Researcher: The target is a RuvC-like resolvase from an unclassified Caudoviricetes virus, possibly just one domain of it, and the starting design is a 64-residue minibinder.

Target sequence: MARSRVVMGADPGETTGLAAFAGGKIAWSAEVPNAIDGIIEFIATDQLPRFDVLVIESFIVEPDFVGRAFASEVLGILYAHAKSIGAEVYLQTRSQKALVKRGTEAERFAWLRSHGYEGSSHVLDAITHCLLRLRREKNLEVVRKHWP

Starting binder: QDDFFEQFLKHFSKKAFKEILRLIFRARGKDPDDPETERFIQRKVDTWNREDFVEEIAEEFRRR

In silico complex, binder last:
Amino acid sequence: MARSRVVMGADPGETTGLAAFAGGKIAWSAEVPNAIDGIIEFIATDQLPRFDVLVIESFIVEPDFVGRAFASEVLGILYAHAKSIGAEVYLQTRSQKALVKRGTEAERFAWLRSHGYEGSSHVLDAITHCLLRLRREKNLEVVRKHWP
Amino acid sequence: QDDFFEQFLKHFSKKAFKEILRLIFRARGKDPDDPETERFIQRKVDTWNREDFVEEIAEEFRRR
């Protein structure tokens, strides 16, 4: 008997967006402020639900710029956490933006909201990664619901 | 060829490295809050230079 696979999407940054997709819906989401301090606290206090897959936004960054350092550190900590609980980890780039054909960020967010997804921009970016991963895995229920 | 993880790790703070090491020990079945484990981790953080840390963590991330 197959159980629902839990996919955690992550938009790492100074404020990190997180969303867990399970059972055909977003079962949990959060914004985690304060870069690594926030993520360390979430992990230390068991605020992250268990998951089978972590999908983290990967980005091409120029070396040595500070804004990317926050996202990179959060990515590294989440990567290590996922491995510590036996989860699979996938890195997805922003160039994989095909939720809405040729859509701007605003159009993508409107599309997500039209499907009942809610949250800040960070959470919606995390949800984007969940859906992209599930589509890539050819999850029929998710694909039929979102791209009939 | 350039290692993707090594490029990420180059600029990590000591605090980030410590947390990653704690999580690696947890993955190995150790409680990072156990006083002996915590002292060991802190000593590793205090005595490694950045390049050694980057190499060790990057190798750990490559493992399956």

Where do they meet?

Modeller: The site is a largely helical face of the target, running from Ser72 to Ile85 and flanked by Ile36, Asp37, Ile40 and Ile43. Beside it lie Phe59 and Val61 in a loop and Leu91 on a strand. The binder approaches with its first, second and fourth helices. All structures and binding effects here are computed, and none is measured. Each trial is compared with the parent, the best design up to that point.

Researcher: Does Ser13→Asn/Ala16→Arg reduce the binder's affinity?

Modeller: No, predicted affinity stays about the same, though the pose is different. Ser13, in a binder loop, hydrogen-bonds to the target's Glu73, and Asn13 makes no lasting contact. In helix 2, Ala16 rests against that glutamate, whereas Arg16 forms a salt bridge with it and reaches the target's Ile36. One polar link may replace another. The parent stays.

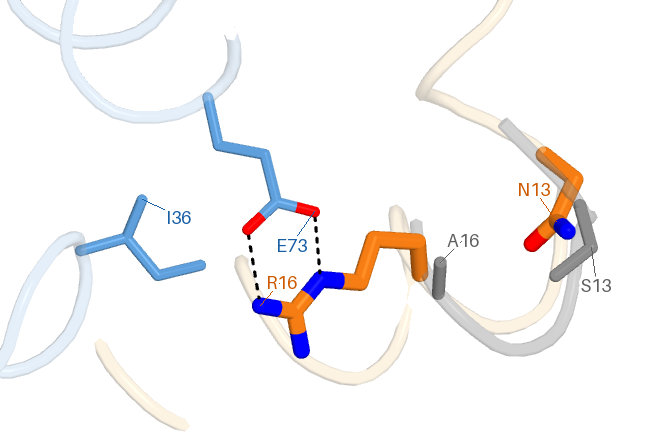
Ser13→Asn/Ala16→Arg near Ile36 and Glu73, with the old binder laid onto the new pose, old side chains gray, new ones orange and target residues blue. These views use one predicted model apiece and draw its polar contacts as dashes; only those that persist from model to model count as bonds in the text.

Researcher: Would the Asn49→Thr variant outcompete the parent?

Modeller: Yes, it is predicted to, and it becomes the parent. This binder loop position has no stable contact with the target as either asparagine or threonine, so the contacts don't explain the gain.

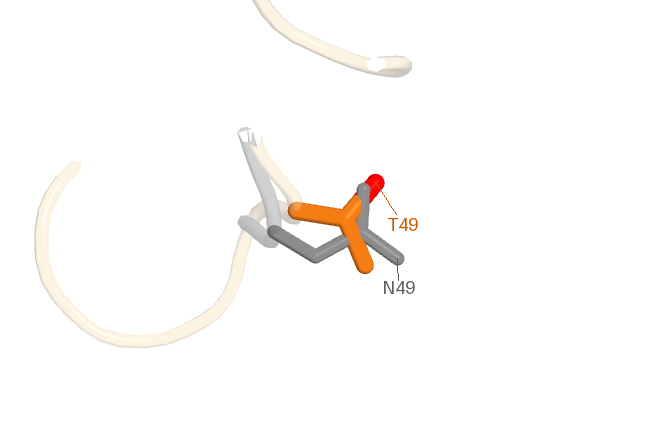
Asn49→Thr, with no target residue close enough to be drawn.

Researcher: Were the binder to carry Phe8→Val, how would it fare?

Modeller: Likely better than the parent, so the edit is kept. Phe8, in helix 1, lies against the target's Ile60, Ser72, Leu75 and Gly76. Valine keeps Ser72 and picks up Phe59, while the binder's Phe4 gains the target's Phe59, Val61 and Leu75. The smaller side chain may leave room for the neighbouring ring to settle into this hydrophobic patch.

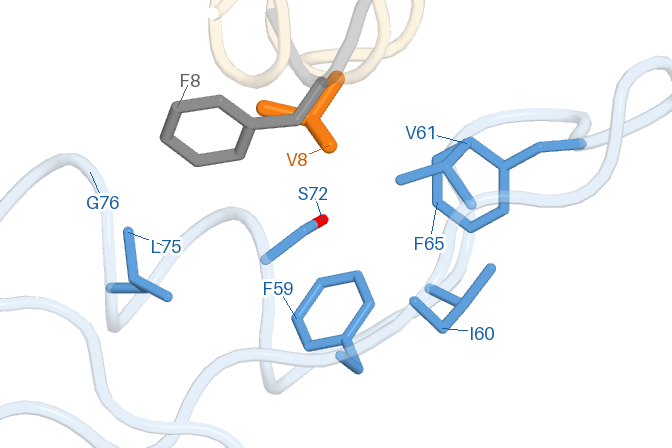
Phe8→Val among the target's Phe59, Ile60, Val61, Ser72, Leu75 and Gly76.

Researcher: Does binding survive Glu19→Phe intact?

Modeller: No, modelled binding weakens sharply. Glu19, in helix 2, lies across the target's Ile40 and Ile77. Phenylalanine keeps those and adds Ile43, but the pose shifts. The binder's Phe4 loses the target's Phe59 and Val61, and its Phe5 loses Leu75. A ring suits isoleucines chemically, yet fitting it in seems to disturb helix 1, and new contacts elsewhere don't compensate.

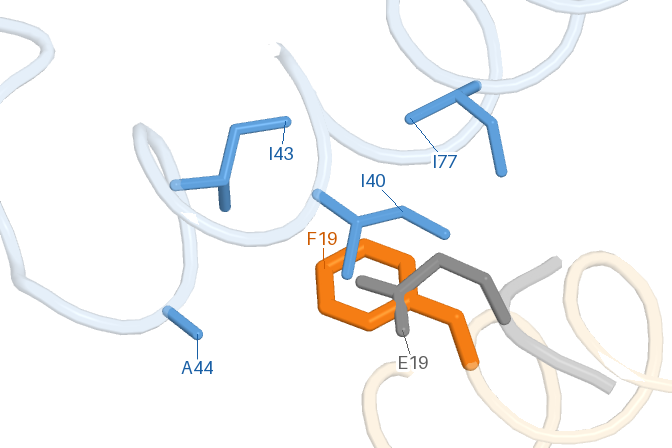
Glu19→Phe beside the target's Ile40, Ile43 and Ile77.

Researcher: Does Ala16→Gly lower affinity?

Modeller: Yes, the predicted drop is large. The binder's Ala16 packs against the target's Glu73, while glycine only grazes it, Ile36 and Ile77. The binder's Phe4, Phe5 and Val8 also lose contacts. Glycine removes the methyl group and tends to destabilise helices. Since arginine is tolerated here alongside Asn13, the need may be for a helix-favouring side chain, not necessarily a small one.

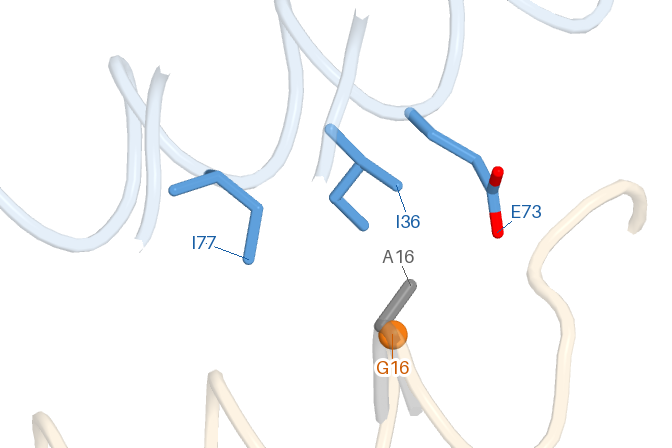
Ala16→Gly near the target's Ile36, Glu73 and Ile77.

Researcher: Would Ile20→Phe beat the parent for the target?

Modeller: No, it is expected to lose by a wide margin. Ile20, in helix 2, fits against the target's Gly76, Ile77 and Ala80. Phenylalanine loses Ile77, and the binder's Phe4 and Phe5 slip from the target's Phe59, Val61 and Leu75. Glycine and alanine let a partner helix come close, and a large ring probably spoils that fit.

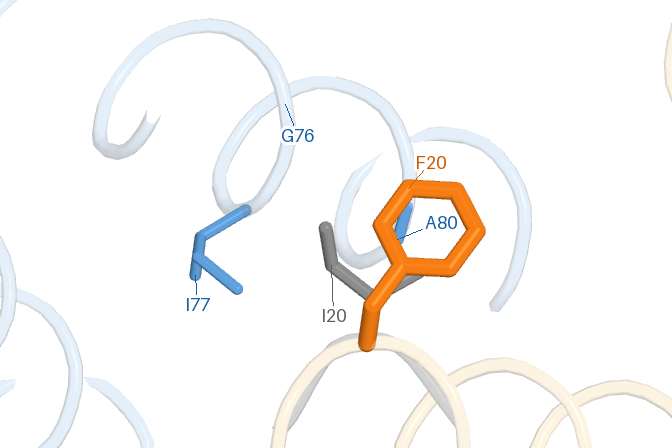
Ile20→Phe facing the target's Gly76, Ile77 and Ala80.

Researcher: How would the binder fare with His11→Leu/Phe61→Trp?

Modeller: Likely far worse than the parent. His11, in helix 1, hydrogen-bonds to the target's backbone at Phe65 and Val66. Leucine's side chain cannot do that, and touches the target's Val61 instead. The binder's Phe61, in helix 4, covers the target's Tyr79 and Ala80, with a backbone hydrogen bond to Lys83. Tryptophan keeps Tyr79 and reaches Gly76, but gives up the rest. Either edit, or both, could be responsible.

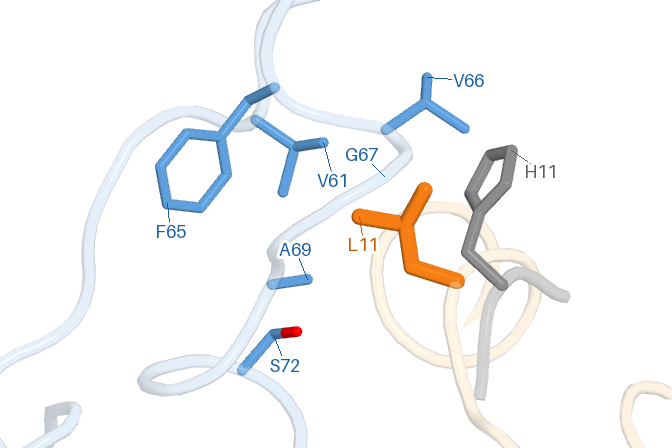
His11→Leu near the target's Val61, Phe65, Val66 and Gly67.

Researcher: Does binding hold up under Phe4→Leu/Ala27→Gln?

Modeller: No, it is predicted to weaken greatly, and the pose moves. The binder's Phe4 spans the target's Phe59, Val61, Leu75 and Leu91, whereas leucine reaches only Ile60 and Leu91. In helix 2, Gln27 keeps alanine's contact with the target's Ser84 and adds a hydrogen bond to it. The binder's Phe5, Val8 and Phe12 each lose some packing. This trial cannot divide the cost between the edits.

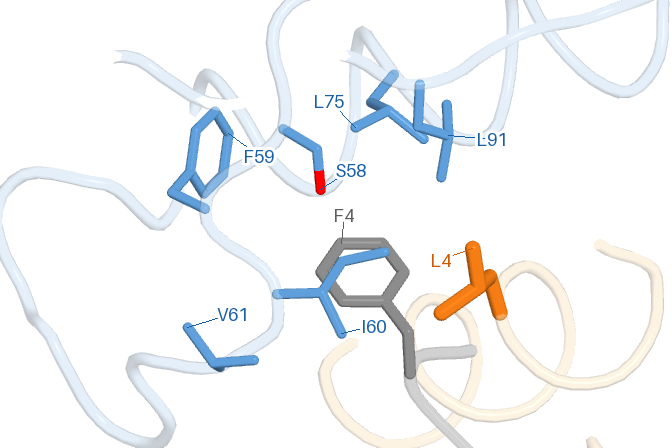
Phe4→Leu among the target's Phe59, Ile60, Val61, Leu75 and Leu91.

Researcher: Does Leu23→Ile/Phe61→Leu reduce affinity?

Modeller: Yes, heavily, by the prediction. Leu23, in helix 2, touches the target's Ile43, Ile77, Ala80 and His81. Isoleucine, which branches closer to the backbone, keeps only Ala80. The binder's Leu61 still meets Tyr79 and Ala80 but lacks the backbone bond to Lys83. Its Arg26 also loses hydrogen bonds to the target's His81 and Ser84. Shape seems to matter even among hydrophobic residues, though neither edit is isolated.

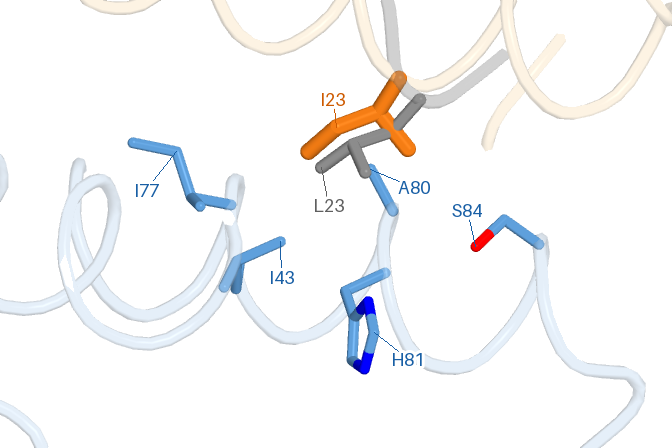
Leu23→Ile beside the target's Ile43, Ile77, Ala80 and His81.

Researcher: Would a Gln1→Ser/Ala27→Gly variant outcompete the parent?

Modeller: Yes, plausibly it would, and with that predicted gain both edits are carried forward. The binder's first residue stays free of the target either way. Ala27 rests on the target's Ser84, which glycine hardly reaches. Less contact is no obvious reason for an improvement, and neither edit can take the credit alone.

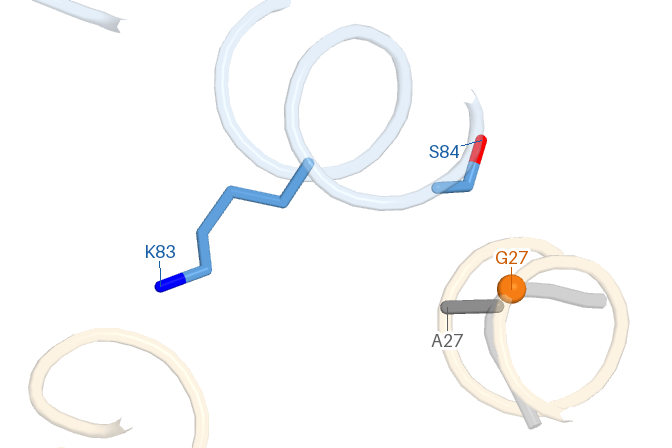
Ala27→Gly near the target's Lys83 and Ser84.

Researcher: Were the binder to carry Arg63→Glu, how would it compare?

Modeller: Likely on par with the parent, which stays. Arg63, in the binder's tail, makes a backbone hydrogen bond to the target's Lys83. Glutamate might seem a natural partner for lysine, but it only brushes it and forms no salt bridge. This contact appears to contribute little.

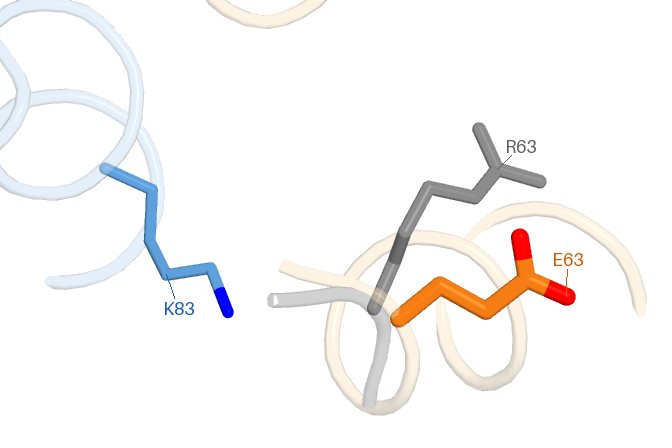
Arg63→Glu next to the target's Lys83.

Researcher: Does binding come through Phe12→Arg intact?

Modeller: No, the prediction is far worse, and the variant has no reliable placement on the target. Phe12, in the loop after helix 1, lies over the target's Ser72, Glu73 and Gly76. Arginine could in principle pair with Glu73, but a flexible, charged chain is probably a poor substitute for a flat ring on this surface.

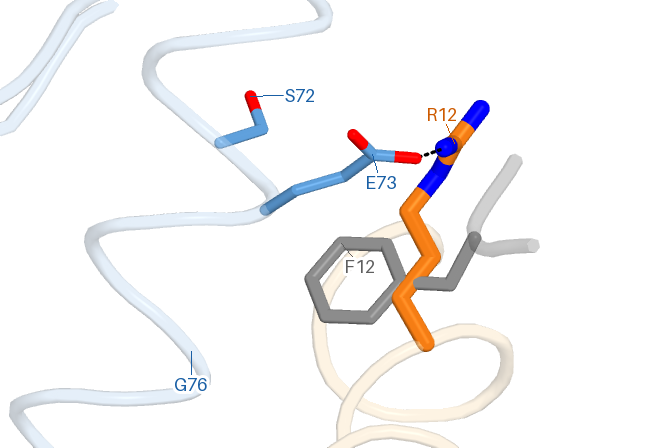
Phe12→Arg with the target's Ser72, Glu73 and Gly76.

Researcher: Does Phe4→Leu on its own reduce affinity?

Modeller: Yes, predicted affinity falls. The binder's Leu4 touches only the target's Ile60, giving up Phe59, Val61, Leu75 and Leu91. Its neighbours suffer too, with Phe5 losing Leu91 and Val8 losing Phe59. Leucine seems too small to bridge the patch. The loss is milder than with Gln27 included, but the parent has changed since, so the difference can't be assigned to that glutamine.

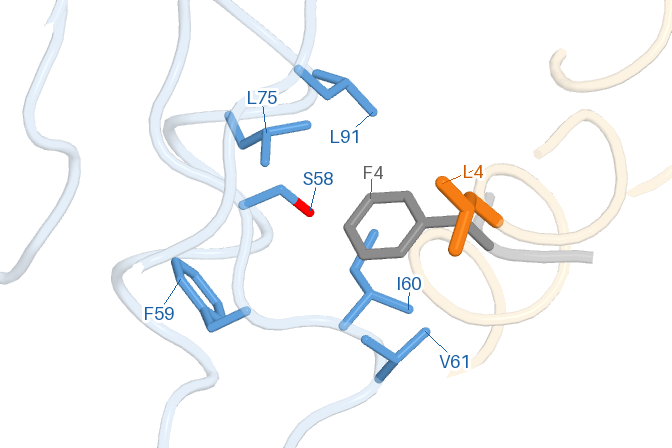
Phe4→Leu with the target's Phe59, Ile60, Val61, Leu75 and Leu91.

Researcher: Would Ile20→Glu win out over the parent?

Modeller: No, it is expected to lose badly, and no dependable bound arrangement emerges. The binder's Ile20 covers the target's Gly76, Ile77 and Ala80, where a buried carboxylate would have no positive charge to pair with. Taken with the phenylalanine result, this suggests the position needs both nonpolar chemistry and the proper size.

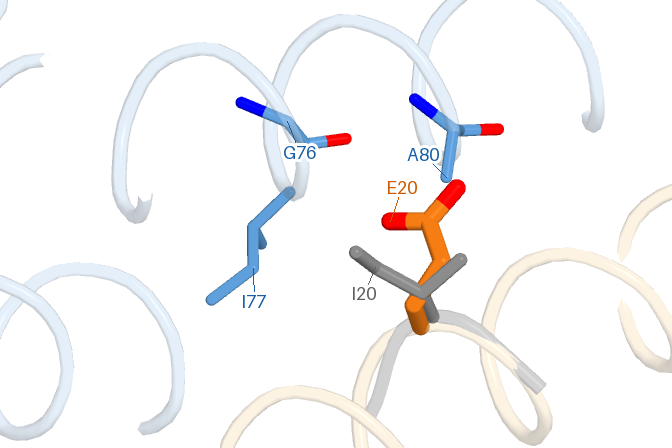
Ile20→Glu laid onto the earlier design's pose, by the target's Gly76, Ile77 and Ala80.

Researcher: How would a binder with Ser13→Tyr fare?

Modeller: Likely much worse, with its position on the target left uncertain. The binder's Ser13 holds the target's Glu73 through both backbone and side-chain hydrogen bonds. Those are also lost with Asn13, at no net cost when Arg16 is present. Tyrosine has no such partner, and its bulk may crowd the loop against the target's helix.

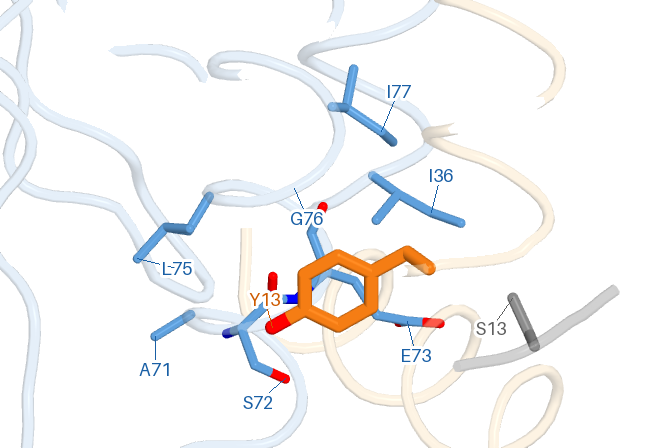
Ser13→Tyr laid onto the earlier design's pose, near the target's Ile36, Ser72, Glu73 and Ile77.

Researcher: Does binding survive Phe12→Asn intact?

Modeller: No, modelled binding weakens, though less than with arginine. The binder's Asn12 keeps the target's Glu73 but leaves Ser72 and Gly76. Helix 1 adjusts, with Phe4 trading the target's Val61 for Ser58 and His11 meeting Val61. Both polar replacements point to the value of a broad, nonpolar side chain here.

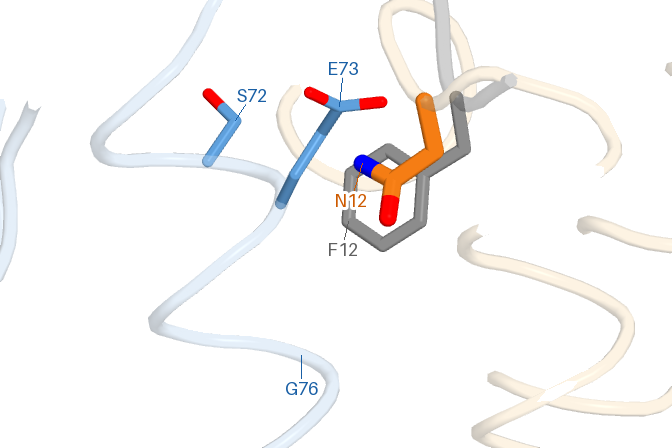
Phe12→Asn over the target's Ser72, Glu73 and Gly76.

Researcher: Does Leu23→Gln cost the binder affinity?

Modeller: No, predicted affinity is about level, and the parent stays. The binder's Gln23 gives up the target's Ile43 and Ile77, keeps Ala80 and His81, and hydrogen-bonds to His81 and Ser84. The binder's Arg26 loses its own bond to Ser84. This position borders both nonpolar and polar surface, so hydrogen bonds can apparently stand in for some packing.

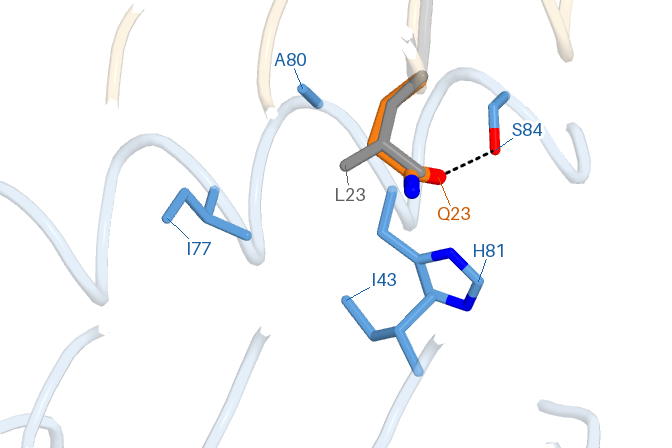
Leu23→Gln among the target's Ile43, Ile77, Ala80, His81 and Ser84.

Researcher: Would the Phe61→Ile variant outcompete the parent?

Modeller: No, it is predicted to fall far behind. The binder's Ile61 keeps the target's Tyr79 but loses Ala80 and the backbone bond to Lys83. In the tail, Arg64 takes over Arg63's link to that lysine. Phenylalanine's shape probably seats helix 4. The tryptophan and leucine variants fit that reading, but only this trial isolates the position.

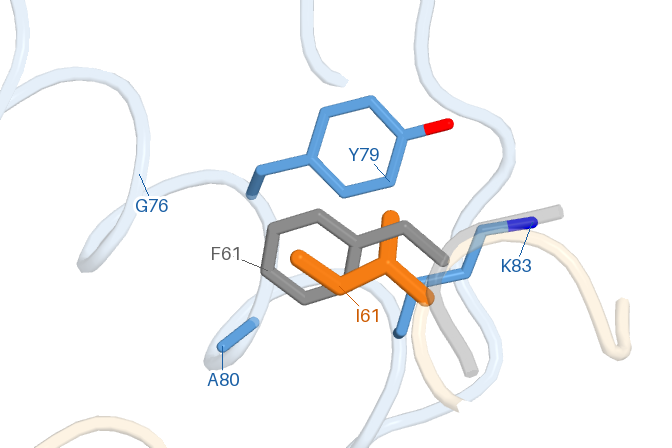
Phe61→Ile against the target's Tyr79, Ala80 and Lys83.

Researcher: Were the binder to carry Arg26→Asn, how would it do?

Modeller: Likely far worse than the parent. Arg26, in helix 2, hydrogen-bonds to the target's His81 and Ser84, while asparagine makes no persistent contact, probably because it is too short. Across the interface, the binder's Phe4 loses the target's Phe59 and Val61, and Phe5 loses Leu75. The arginine may help steady the whole binder.

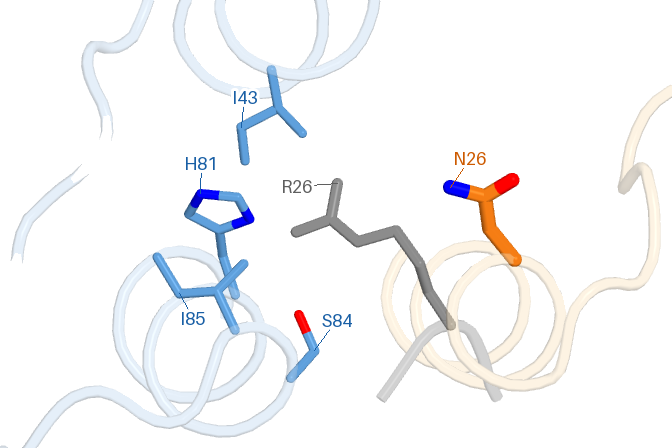
Arg26→Asn near the target's His81, Ser84 and Ile85.

Researcher: Which design comes out best overall?

Modeller: The one carrying Gln1→Ser/Phe8→Val/Ala27→Gly/Asn49→Thr. It is predicted to bind far better than the starting design, with a confidently modelled interface.

Final binder: SDDFFEQVLKHFSKKAFKEILRLIFRGRGKDPDDPETERFIQRKVDTWTREDFVEEIAEEFRRR

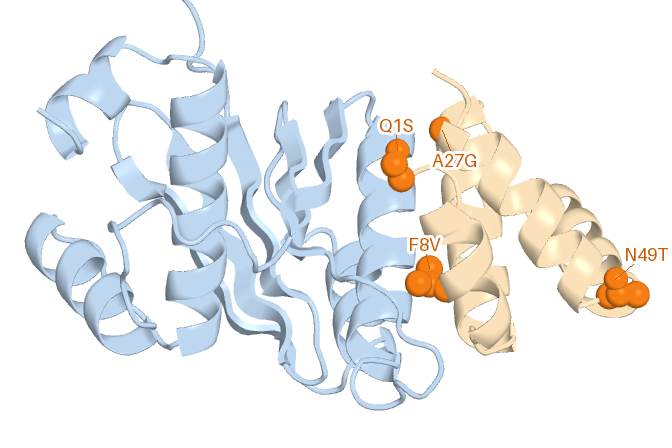
The whole final complex, with the target pale blue, the binder pale orange and the side chains that differ from the start as orange spheres.

Researcher: What does this target want from a binder?

Modeller: The predictions favor closely fitted nonpolar side chains. That means phenylalanine at binder position 4 for the target's Phe59, Val61, Leu75 and Leu91, with the smaller valine nearby at 8. It also means phenylalanine at 12 over the target's Ser72 to Gly76, isoleucine at 20 against Gly76, Ile77 and Ala80, and phenylalanine at 61 on Tyr79 and Ala80. The binder's Phe5 and Lys15 add packing and a salt bridge to the target's Asp37, respectively, but neither is varied here.

Around that core, they favor a partner for the target's Glu73, such as the binder's Ser13 with Ala16 alongside, and the long reach of Arg26 to the target's His81 and Ser84. Binder position 23 accepts leucine or glutamine, and 63 accepts either charge.

They argue against large rings at binder positions 13, 19 and 20, polar residues at 12, a charge at 20, glycine at 16, and shorter side chains at 4, 26 and 61. An extra local contact is predicted to be a poor trade when it comes with helix 1 slipping from its hydrophobic patch.